Student: The target is a TorD family molecular chaperone from Anaerolineae, or possibly one domain of it.

Its sequence is MEDELTRAEVSEILESRAASYSFLSRAYRQEVSVEFLEGLVEELAKAPEEDAESKGHRLLRDYARRIAQADMAKVETDLSAEYASLFLNASSKTVHPFESVYTSTDRLLMQEARDQVVAEYRQEGLARIGEFKEPEDHIAIELEYMAYLCQKAAEGLAAGDLAAATGYLQKQQAFLEKHLLVWIPTFSQDLAKVATSDFFRGIARLTEEHLAMEKETIAELLEAVKEL

The starting binder is a nanobody: QVQLVQSGGGLVQAGGSLRLSCAASVRIFSLDAMGWYRQAPGKQRELVADITGGSFTRYADSGKGRFTISRDNAKNTVYLQMNRLKPEDTAVYYCHAKKIAFGLTEAWGQGTQVTVSS

Predicted structure:
């Protein structure tokens, strides 16, 4: 009874985790749009401060409140310029959002880590869209894959297929340890140091905070599904 | 709320081709998954193809190599090109979209009949 998660609670946690991974993935995938900013304001600007709030969430909520009455086209332009400065321009301030850059001996793209994640995606029957040209170990793609795995676990649970739900949770655990925790905490800290907007500072902190909890959360979900 | 409007479909001879279209009421760029499912009489709805998270495509084995999913962001439209059609591809085809940032939302198109005659 005590400390046991119900089926509904497991499903809610999986959906919440999928939403977090999807949100972070989108923030790294490309420049944010007015539509994204409007969604951010709608979700966060009116949220109360009643709960224990992480630093990342506080930064994003406060930012959403500041831009709620702003010229959204101007906000979009400013954040797009910062995105390019942070992730696209070749400068000393650029933060490289690729696993291979952090884990390879030469700090180069297209190394062992990239080949490993490609094999993982192919095992799930996932192929790349030609329109998004970044290497497969880009943070946006790795986080998107976790959102996918969360959704697959939730689908298994909803269908009463506990073996499938367990299998997808195990894949999450393995991918977290092998491909996210080995570099993204360091990347997030680097990003927080160079970001100039509270949007990207908030994204950096939220990324770090979310991943810090994931190892324990996935282990608890695995135990919970065994008891269902 | 995401609304999906399908077009295309119909009757075609075996070996023929069809192109299905699905227009979304929001920029499809903002969606976390968009694609196609089908349901033959007496069978469960099954995935045909989708674009997941904006970075991946996925194809069911039954249509792999014959079907191609694509998108046109300017028109907010996803397409399913179906080539070398077989009688067993006969089904109602449904467009599906998912948005999970800021909470889960799913939408389904109205469905379109595809009939492949021998």
């Amino acid at each position: 009874m005590e400390d046991e998660l119900t089926r509904a609670e497991v499903s809610e946690i999986l959906e919440s985790r999928a939403a977090s991974y999807s949100f972070l993935s989108r923030a790294y995938r490309q420049e944010v749009s007015v539509e994204f900013l409007e969604g951010l304001v709608e979700e966060l600007a009116k949220a109360p401060e009643e709960d224990a709030e992480s630093k990342g969430h506080r930064l994003l909520r406060d930012y959403a409140r500041r831009i709620a009455q702003a010229d959204m086209a101007k906000v979009e332009t400013d954040l797009s310029a910062e995105y390019a400065s942070l992730f696209l321009n070749a400068s000393s301030k650029t933060v490289h959002p690729f696993e291979s850059v952090y884990t390879s001996t030469d700090r180069l793209l297209m190394q062992e880590a990239r080949d490993q994640v490609v094999a993982e995606y192919r095992q799930e029957g996932l192929a790349r869209i030609g329109e998004f040209k970044e290497p497969e170990d880009h943070i946006a793609i790795e986080l998107e894959y976790m959102a996918y795995l969360c959704q697959k676990a939730a689908e298994g649970l909803a269908a009463g297929d506990l073996a499938a739900a367990t299998g997808y949770l195990q894949k999450q655990q393995a991918f977290l340890e092998k491909h996210l925790l080995v570099w993204i905490p360091t990347f997030s800290q680097d990003l927080a140091k160079v970001a100039t907007s509270d949007f990207f500072r908030g994204i950096a902190r939220l990324t770090e905070e979310h991943l810090a909890m994931e190892k324990e959360t996935i282990a608890e979900l695995l135990e919970a599904v065994k008891e269902l | 709320q995401v609304q999906l409007v399908q077009s295309g479909g119909g009757l075609v001879q075996a070996g023929g081709s069809l192109r299905l279209s699905c227009a979304a009421s929001v920029r499809i760029f903002s969606l976390d998954a968009m694609g196609w499912y089908r349901q033959a009489p007496g069978k469960q709805r099954e995935l045909v193809a989708d674009i997941t998270g904006g970075s991946f495509t996925r194809y069911a084995d039954s249509g792999k190599g014959r079907f191609t999913i694509s998108r046109d962001n300017a028109k907010n439209t996803v397409y399913l090109q179906m080539n070398r059609l077989k009688p067993e591809d006969t089904a109602v085809y449904y467009c599906h979209a998912k948005k999970i940032a800021f909470g889960l939302t799913e939408a389904w198109g109205q469905g379109t009949q595809v009939t492949v005659s021998s």

Where does it sit?

Tutor: Against several helices and the target loop around Leu126 to Glu131, with numbering sequential along each chain. All structures and effects on binding here are computed, not measured.

Student: The first variant is T52L/G103K. The binder's Thr52, in CDR2, grazes target Glu144, while Gly103, in CDR3, has no steady contact. Does binding stay intact?

Tutor: Yes, and predicted binding improves, making this the current lead. Leu52 packs against target Tyr148 and Lys103 brushes Glu43, though the binder's Gly53 loses its backbone hydrogen bond to target Arg29. Leucine covering an aromatic ring may explain the gain, but neither edit is isolated.

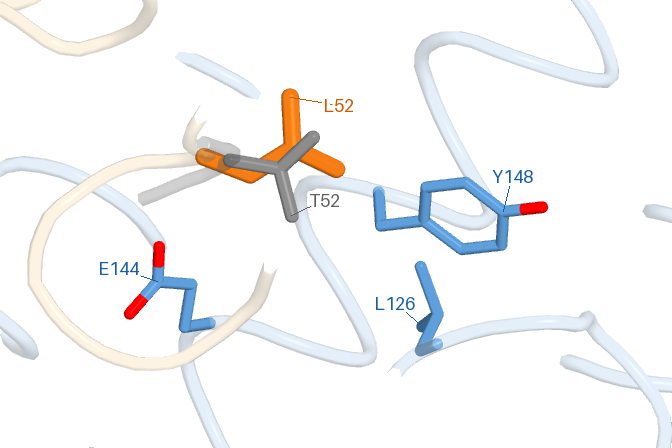
T52L near target Leu126, Glu144 and Tyr148, with the old side chain gray, the new one orange and target residues blue. The close-ups each come from a single predicted structure, whose polar contacts are dashed; the discussion ignores those that don't recur across predictions.

Student: Consider S55V in CDR2. Ser55 touches target Ile141, hydrogen-bonds to Glu144, and bonds through its backbone to Arg128 and Ile129. Does the edit raise, lower or preserve binding?

Tutor: It raises predicted binding and is carried forward. Val55 keeps the Ile129 backbone bond and nestles against target Arg29, Phe132, Ile141 and Glu144, while the binder's Gly53 regains its bond. Nonpolar packing here apparently outweighs the two hydrogen bonds surrendered.

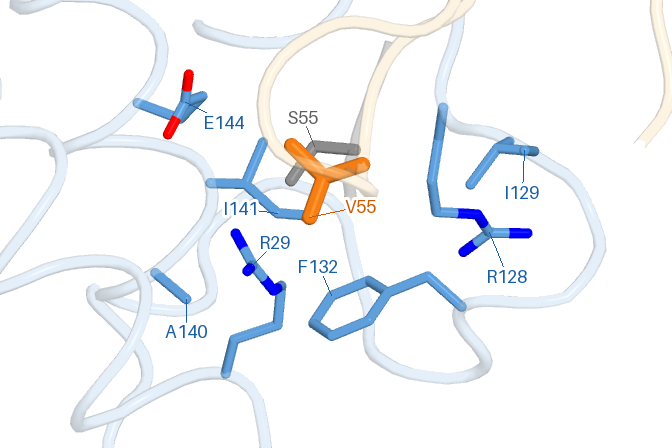
S55V among target Arg29, Ile129, Phe132, Ile141 and Glu144.

Student: Could F29V/T57E give a tighter hold? In CDR1, Phe29 touches target Ser33 and makes a backbone bond to target Arg29. In CDR2, Thr57 touches target Ile129 and pairs backbones with Ala127.

Tutor: Yes, the modelled hold is tighter, and this becomes the current lead. Val29 only skims target Arg29 and Gln30. Glu57 keeps threonine's contacts and adds packing on Ala127, and framework Asn73 gains a hydrogen bond to target Glu131. A closer fit along that loop may help, though the credit cannot be divided.

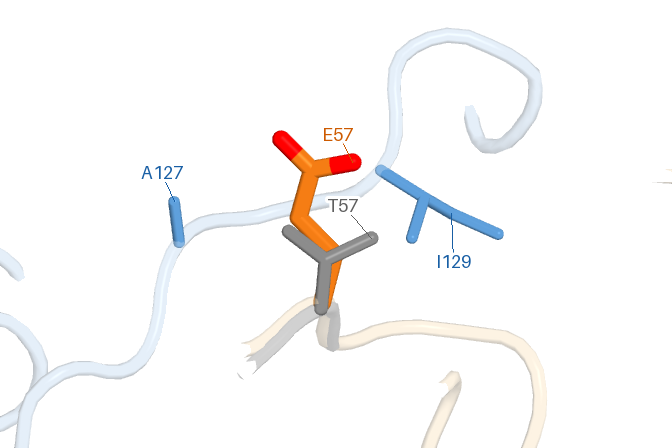
T57E beside target Ala127 and Ile129.

Student: Is V29I/G53R a better binder than the current lead? Val29 has only those light contacts, and Gly53, in CDR2, has its backbone bond to target Arg29.

Tutor: No, it is predicted to be far poorer. Ile29 grazes target Gln30. Arg53 keeps the backbone bond, forms a salt bridge with Glu144 and hydrogen-bonds to Gln151, which the binder's Lys98 releases. Burying a large charged group may cost more than these bonds repay.

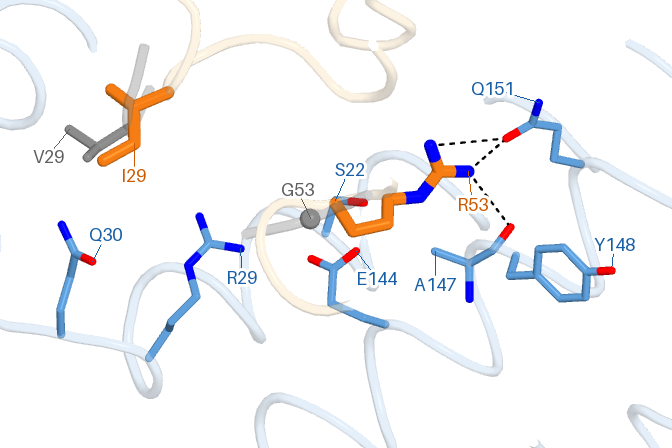
G53R and V29I with target Arg29, Gln30, Glu144 and Gln151.

Student: Would you expect I51V/F56Y, both in CDR2, to help engagement? Ile51 rests on target Ile129, and Phe56 sits among Tyr121, Leu126, Ile141, Glu144 and Tyr145.

Tutor: No, it should hinder engagement badly. Both positions keep their partners, and Tyr56 adds a hydrogen bond to the backbone of target Ile141. However, the binder's Arg71 and Asn73 lose contacts with target Glu131, and Lys98 loses Gln151. Perhaps accommodating the hydroxyl shifts the binder, though the smaller Val51 could contribute.

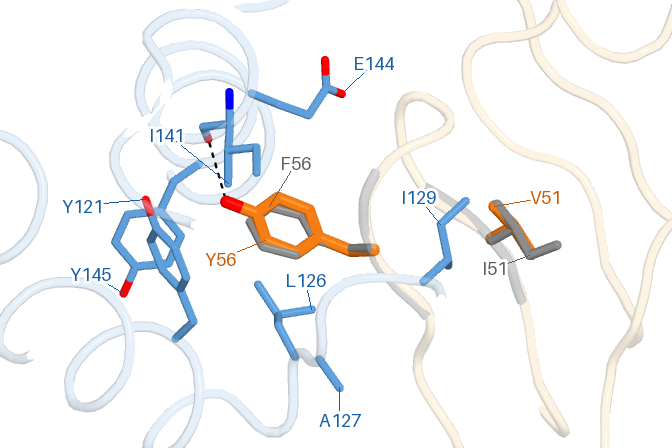
F56Y and I51V with target Tyr121, Leu126, Ile129, Ile141 and Tyr145.

Student: Does R58L leave binding intact? Arg58, in CDR2, lies against target Leu126, near the similarly charged Lys152.

Tutor: Yes, predicted binding is essentially untouched, so the current lead stays. Leu58 contacts target Gly125 and Leu126. Removing the positive charge brings no clear gain, suggesting the repulsion matters little.

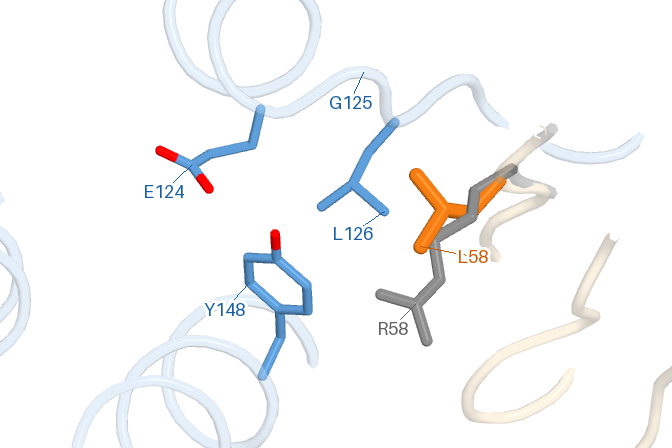
R58L beside target Gly125, Leu126 and Tyr148.

Student: Consider I51F/K98T. Ile51 touches target Ile129, and Lys98, in CDR3, hydrogen-bonds to target Gln151. Which way does binding move?

Tutor: Down, by the prediction. Phe51 still meets Ile129, but Thr98 makes no lasting contact, and the binder's Arg71 and Asn73 again lose contacts with target Glu131. Threonine is probably too short to reach, and the ring may displace the framework.

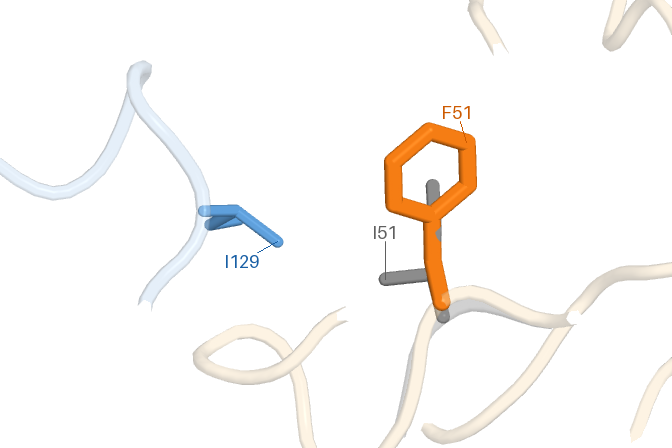
I51F next to target Ile129.

Student: Could F56V/I100K tighten the hold? Phe56 occupies the pocket by target Tyr121 and Ile141, while Ile100, in CDR3, rests on target Ala18, Ser22 and Gln151.

Tutor: No, the computed hold is far looser. The binder cannot be placed with confidence, so there are no reliable contacts to describe. Valine may underfill the pocket, and lysine may bring charge where nonpolar packing is preferred.

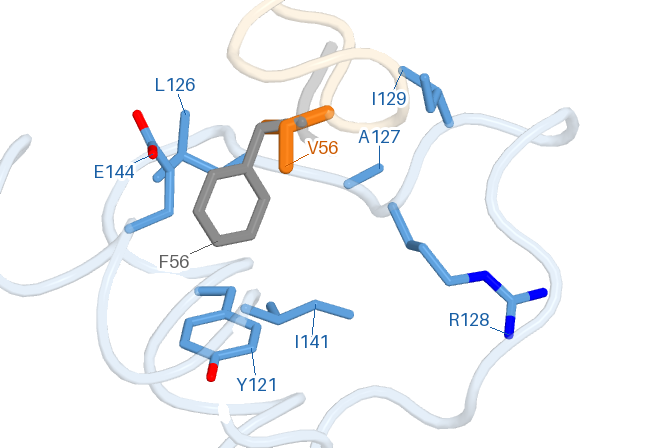
F56V laid onto the current lead's pose, among target Tyr121, Leu126, Ile141 and Glu144.

Student: Is A101P/F102M, in CDR3, a better binder? Ala101 touches target Ser22 and Phe23, and Phe102 lies against Phe23, Gly39, Leu40 and Glu43.

Tutor: No, it is a poorer one in the prediction. Both new residues merely brush target Glu43, and the binder's Lys98 loses its bond. Proline may reshape CDR3, pulling both positions away from target Phe23.

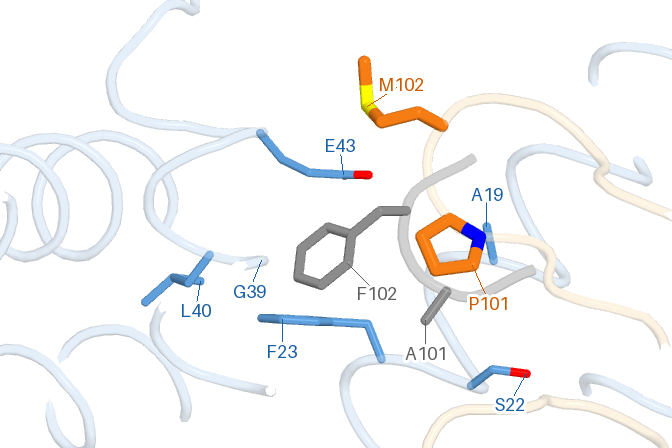
F102M and A101P near target Ser22, Phe23, Leu40 and Glu43.

Student: Would you expect G53A/F102G to help? Gly53 bonds to target Arg29, and Phe102 covers the patch around target Phe23.

Tutor: No, engagement should suffer. Ala53 keeps the bond and touches target Glu144, while Gly102 hardly reaches Glu43. The binder's Ile100 slips off Ala18 and Ser22, and Glu57 loses its packing on Ala127. Crowding at 53 or a more flexible CDR3 could be responsible.

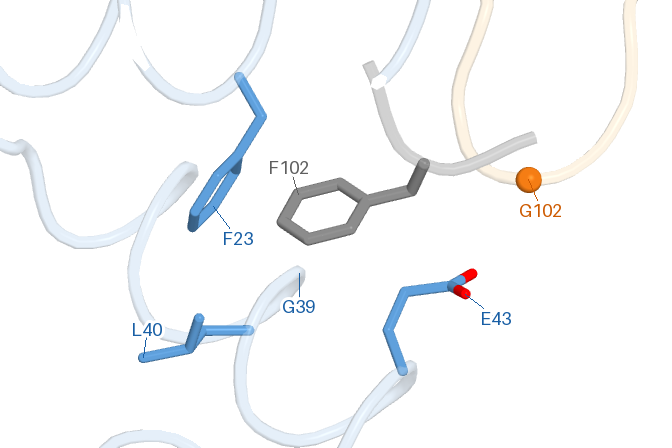
F102G opposite target Phe23, Gly39, Leu40 and Glu43.

Student: Does F56M alone leave binding intact? Phe56 touches target Tyr121, Leu126, Ile141, Glu144 and Tyr145.

Tutor: No, it impairs predicted binding. Met56 keeps all those partners and adds Ala127, and the binder's Val29 gains a backbone bond to target Arg29. The contacts alone don't explain the drop; a rigid, flat ring probably fits better than a flexible chain.

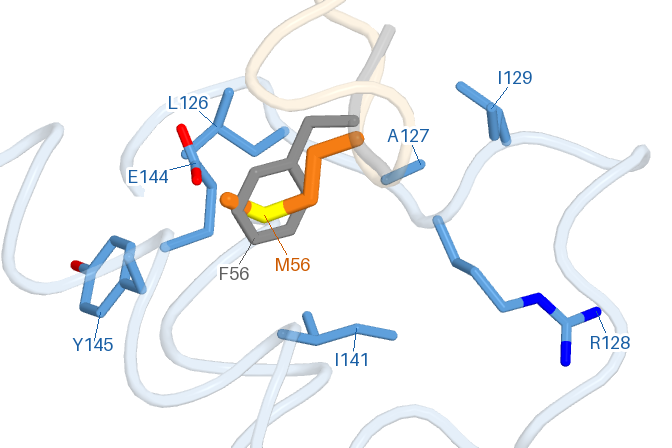
F56M among target Leu126, Ala127, Ile141, Glu144 and Tyr145.

Student: Consider L52R/F102P. Leu52 lies on target Tyr148, and Phe102 on the Phe23 patch. Is binding raised, lowered or preserved?

Tutor: Preserved, as modelled, and the current lead stands. Arg52 stays on Tyr148 and adds a hydrogen bond to Gln151, while Pro102 only grazes Glu43. The new bond may offset lost packing, or the ring at 102 may matter less than its contacts suggest.

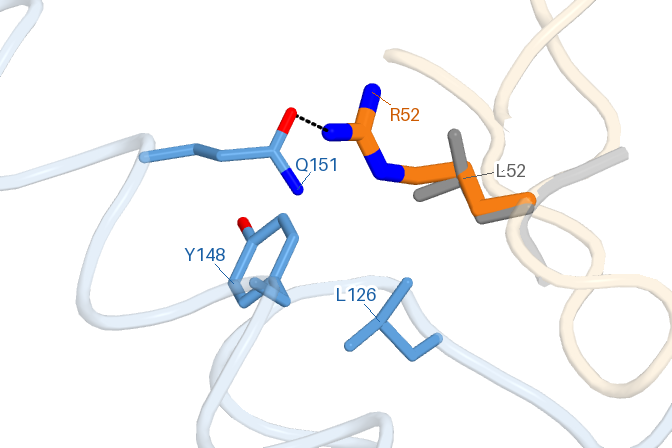
L52R with target Leu126, Tyr148 and Gln151.

Student: Could L52M/E57Y give a tighter hold? Leu52 touches target Tyr148, and Glu57 lies along target Ala127 and Ile129.

Tutor: No, a much looser one is predicted. Met52 still meets Tyr148, and Tyr57 keeps the backbone bond and Ile129 but stops packing on Ala127. In CDR3, Ile100 trades target Ala18 for Ala19, and Phe102 trades Gly39 for Leu44. These modest shifts don't readily explain so large a loss.

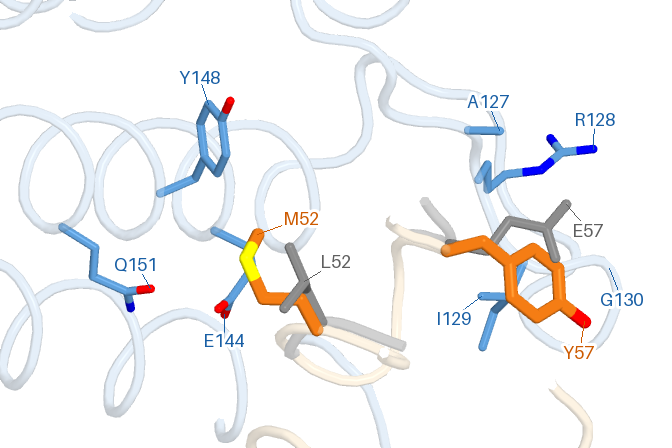
E57Y and L52M with target Ala127, Ile129 and Tyr148.

Student: Is R58Y/F102L a better binder than the current lead? Arg58 touches target Leu126, and Phe102 spans Phe23, Gly39, Leu40 and Glu43.

Tutor: No, it is computed to be much poorer. Tyr58 stays on Leu126, Leu102 touches only Phe23 and Leu44, and the binder's Ile100 leaves target Ala18. Since other variants do without Arg58 or Phe102 at little cost, tyrosine's bulk or a repositioned CDR3 may be the cause.

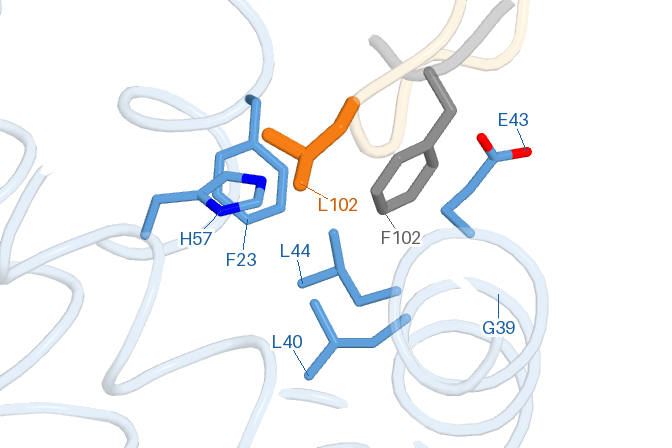
F102L near target Phe23, Leu40, Glu43 and Leu44.

Student: Would you expect I100V/L104F, in CDR3, to help? Ile100 touches target Ala18, Ser22 and Gln151, while Leu104 has no consistent partner.

Tutor: No, it should hinder engagement. Val100 touches only target Ala19, and Phe104 finds no stable partner either. The shorter valine probably cannot span the same surface, although the edits are not separated.

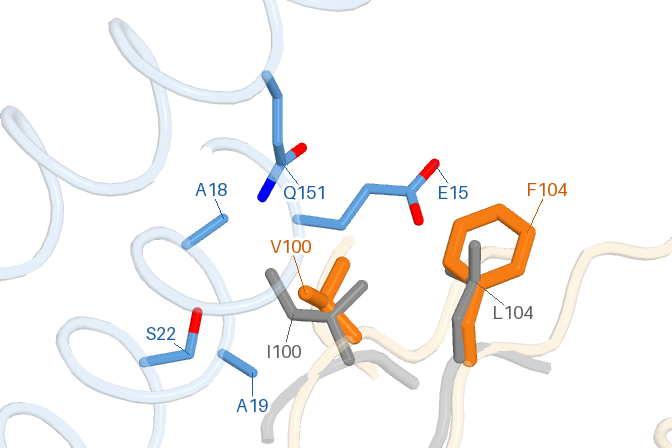
I100V and L104F near target Ala18, Ala19, Ser22 and Gln151.

Student: Which design is best overall?

Tutor: The one carrying F29V/T52L/S55V/T57E/G103K. It is predicted to bind far better than the start, with a confidently modelled interface.

Its sequence is QVQLVQSGGGLVQAGGSLRLSCAASVRIVSLDAMGWYRQAPGKQRELVADILGGVFERYADSGKGRFTISRDNAKNTVYLQMNRLKPEDTAVYYCHAKKIAFKLTEAWGQGTQVTVSS

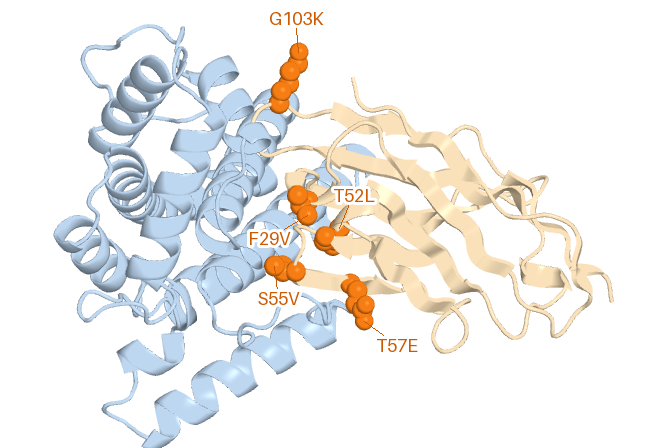
The final complex, with the target pale blue, the binder pale orange and side chains that differ from the start as orange spheres.

Student: What does this target want from a binder?

Tutor: The predictions favor a closely fitted CDR2. The clearest cases, each isolated by a single edit, are valine over serine at 55, against target Phe132 and Ile141, and phenylalanine over methionine in the pocket at 56. The backbones of 55 and 57 pair with the target loop. Less certainly, the predictions favor leucine at 52 on target Tyr148, glutamate at 57, isoleucine at 51 and glycine at 53.

Around that core, the best design keeps polar contacts from the binder's Arg27 to target Glu35, Arg71 and Asn73 to Glu131, and Lys98 to Gln151. Ile100, Ala101 and Phe102 supply nonpolar packing around target Ser22 and Phe23, though proline at 102 is tolerated alongside Arg52. Position 58 accepts arginine or leucine.

The predictions discourage replacing Phe56, enlarging Gly53, shortening or charging Ile100, and putting tyrosine at 57 or 58, although most of that evidence comes from paired edits. An extra hydrogen bond or salt bridge is no assurance of better predicted binding.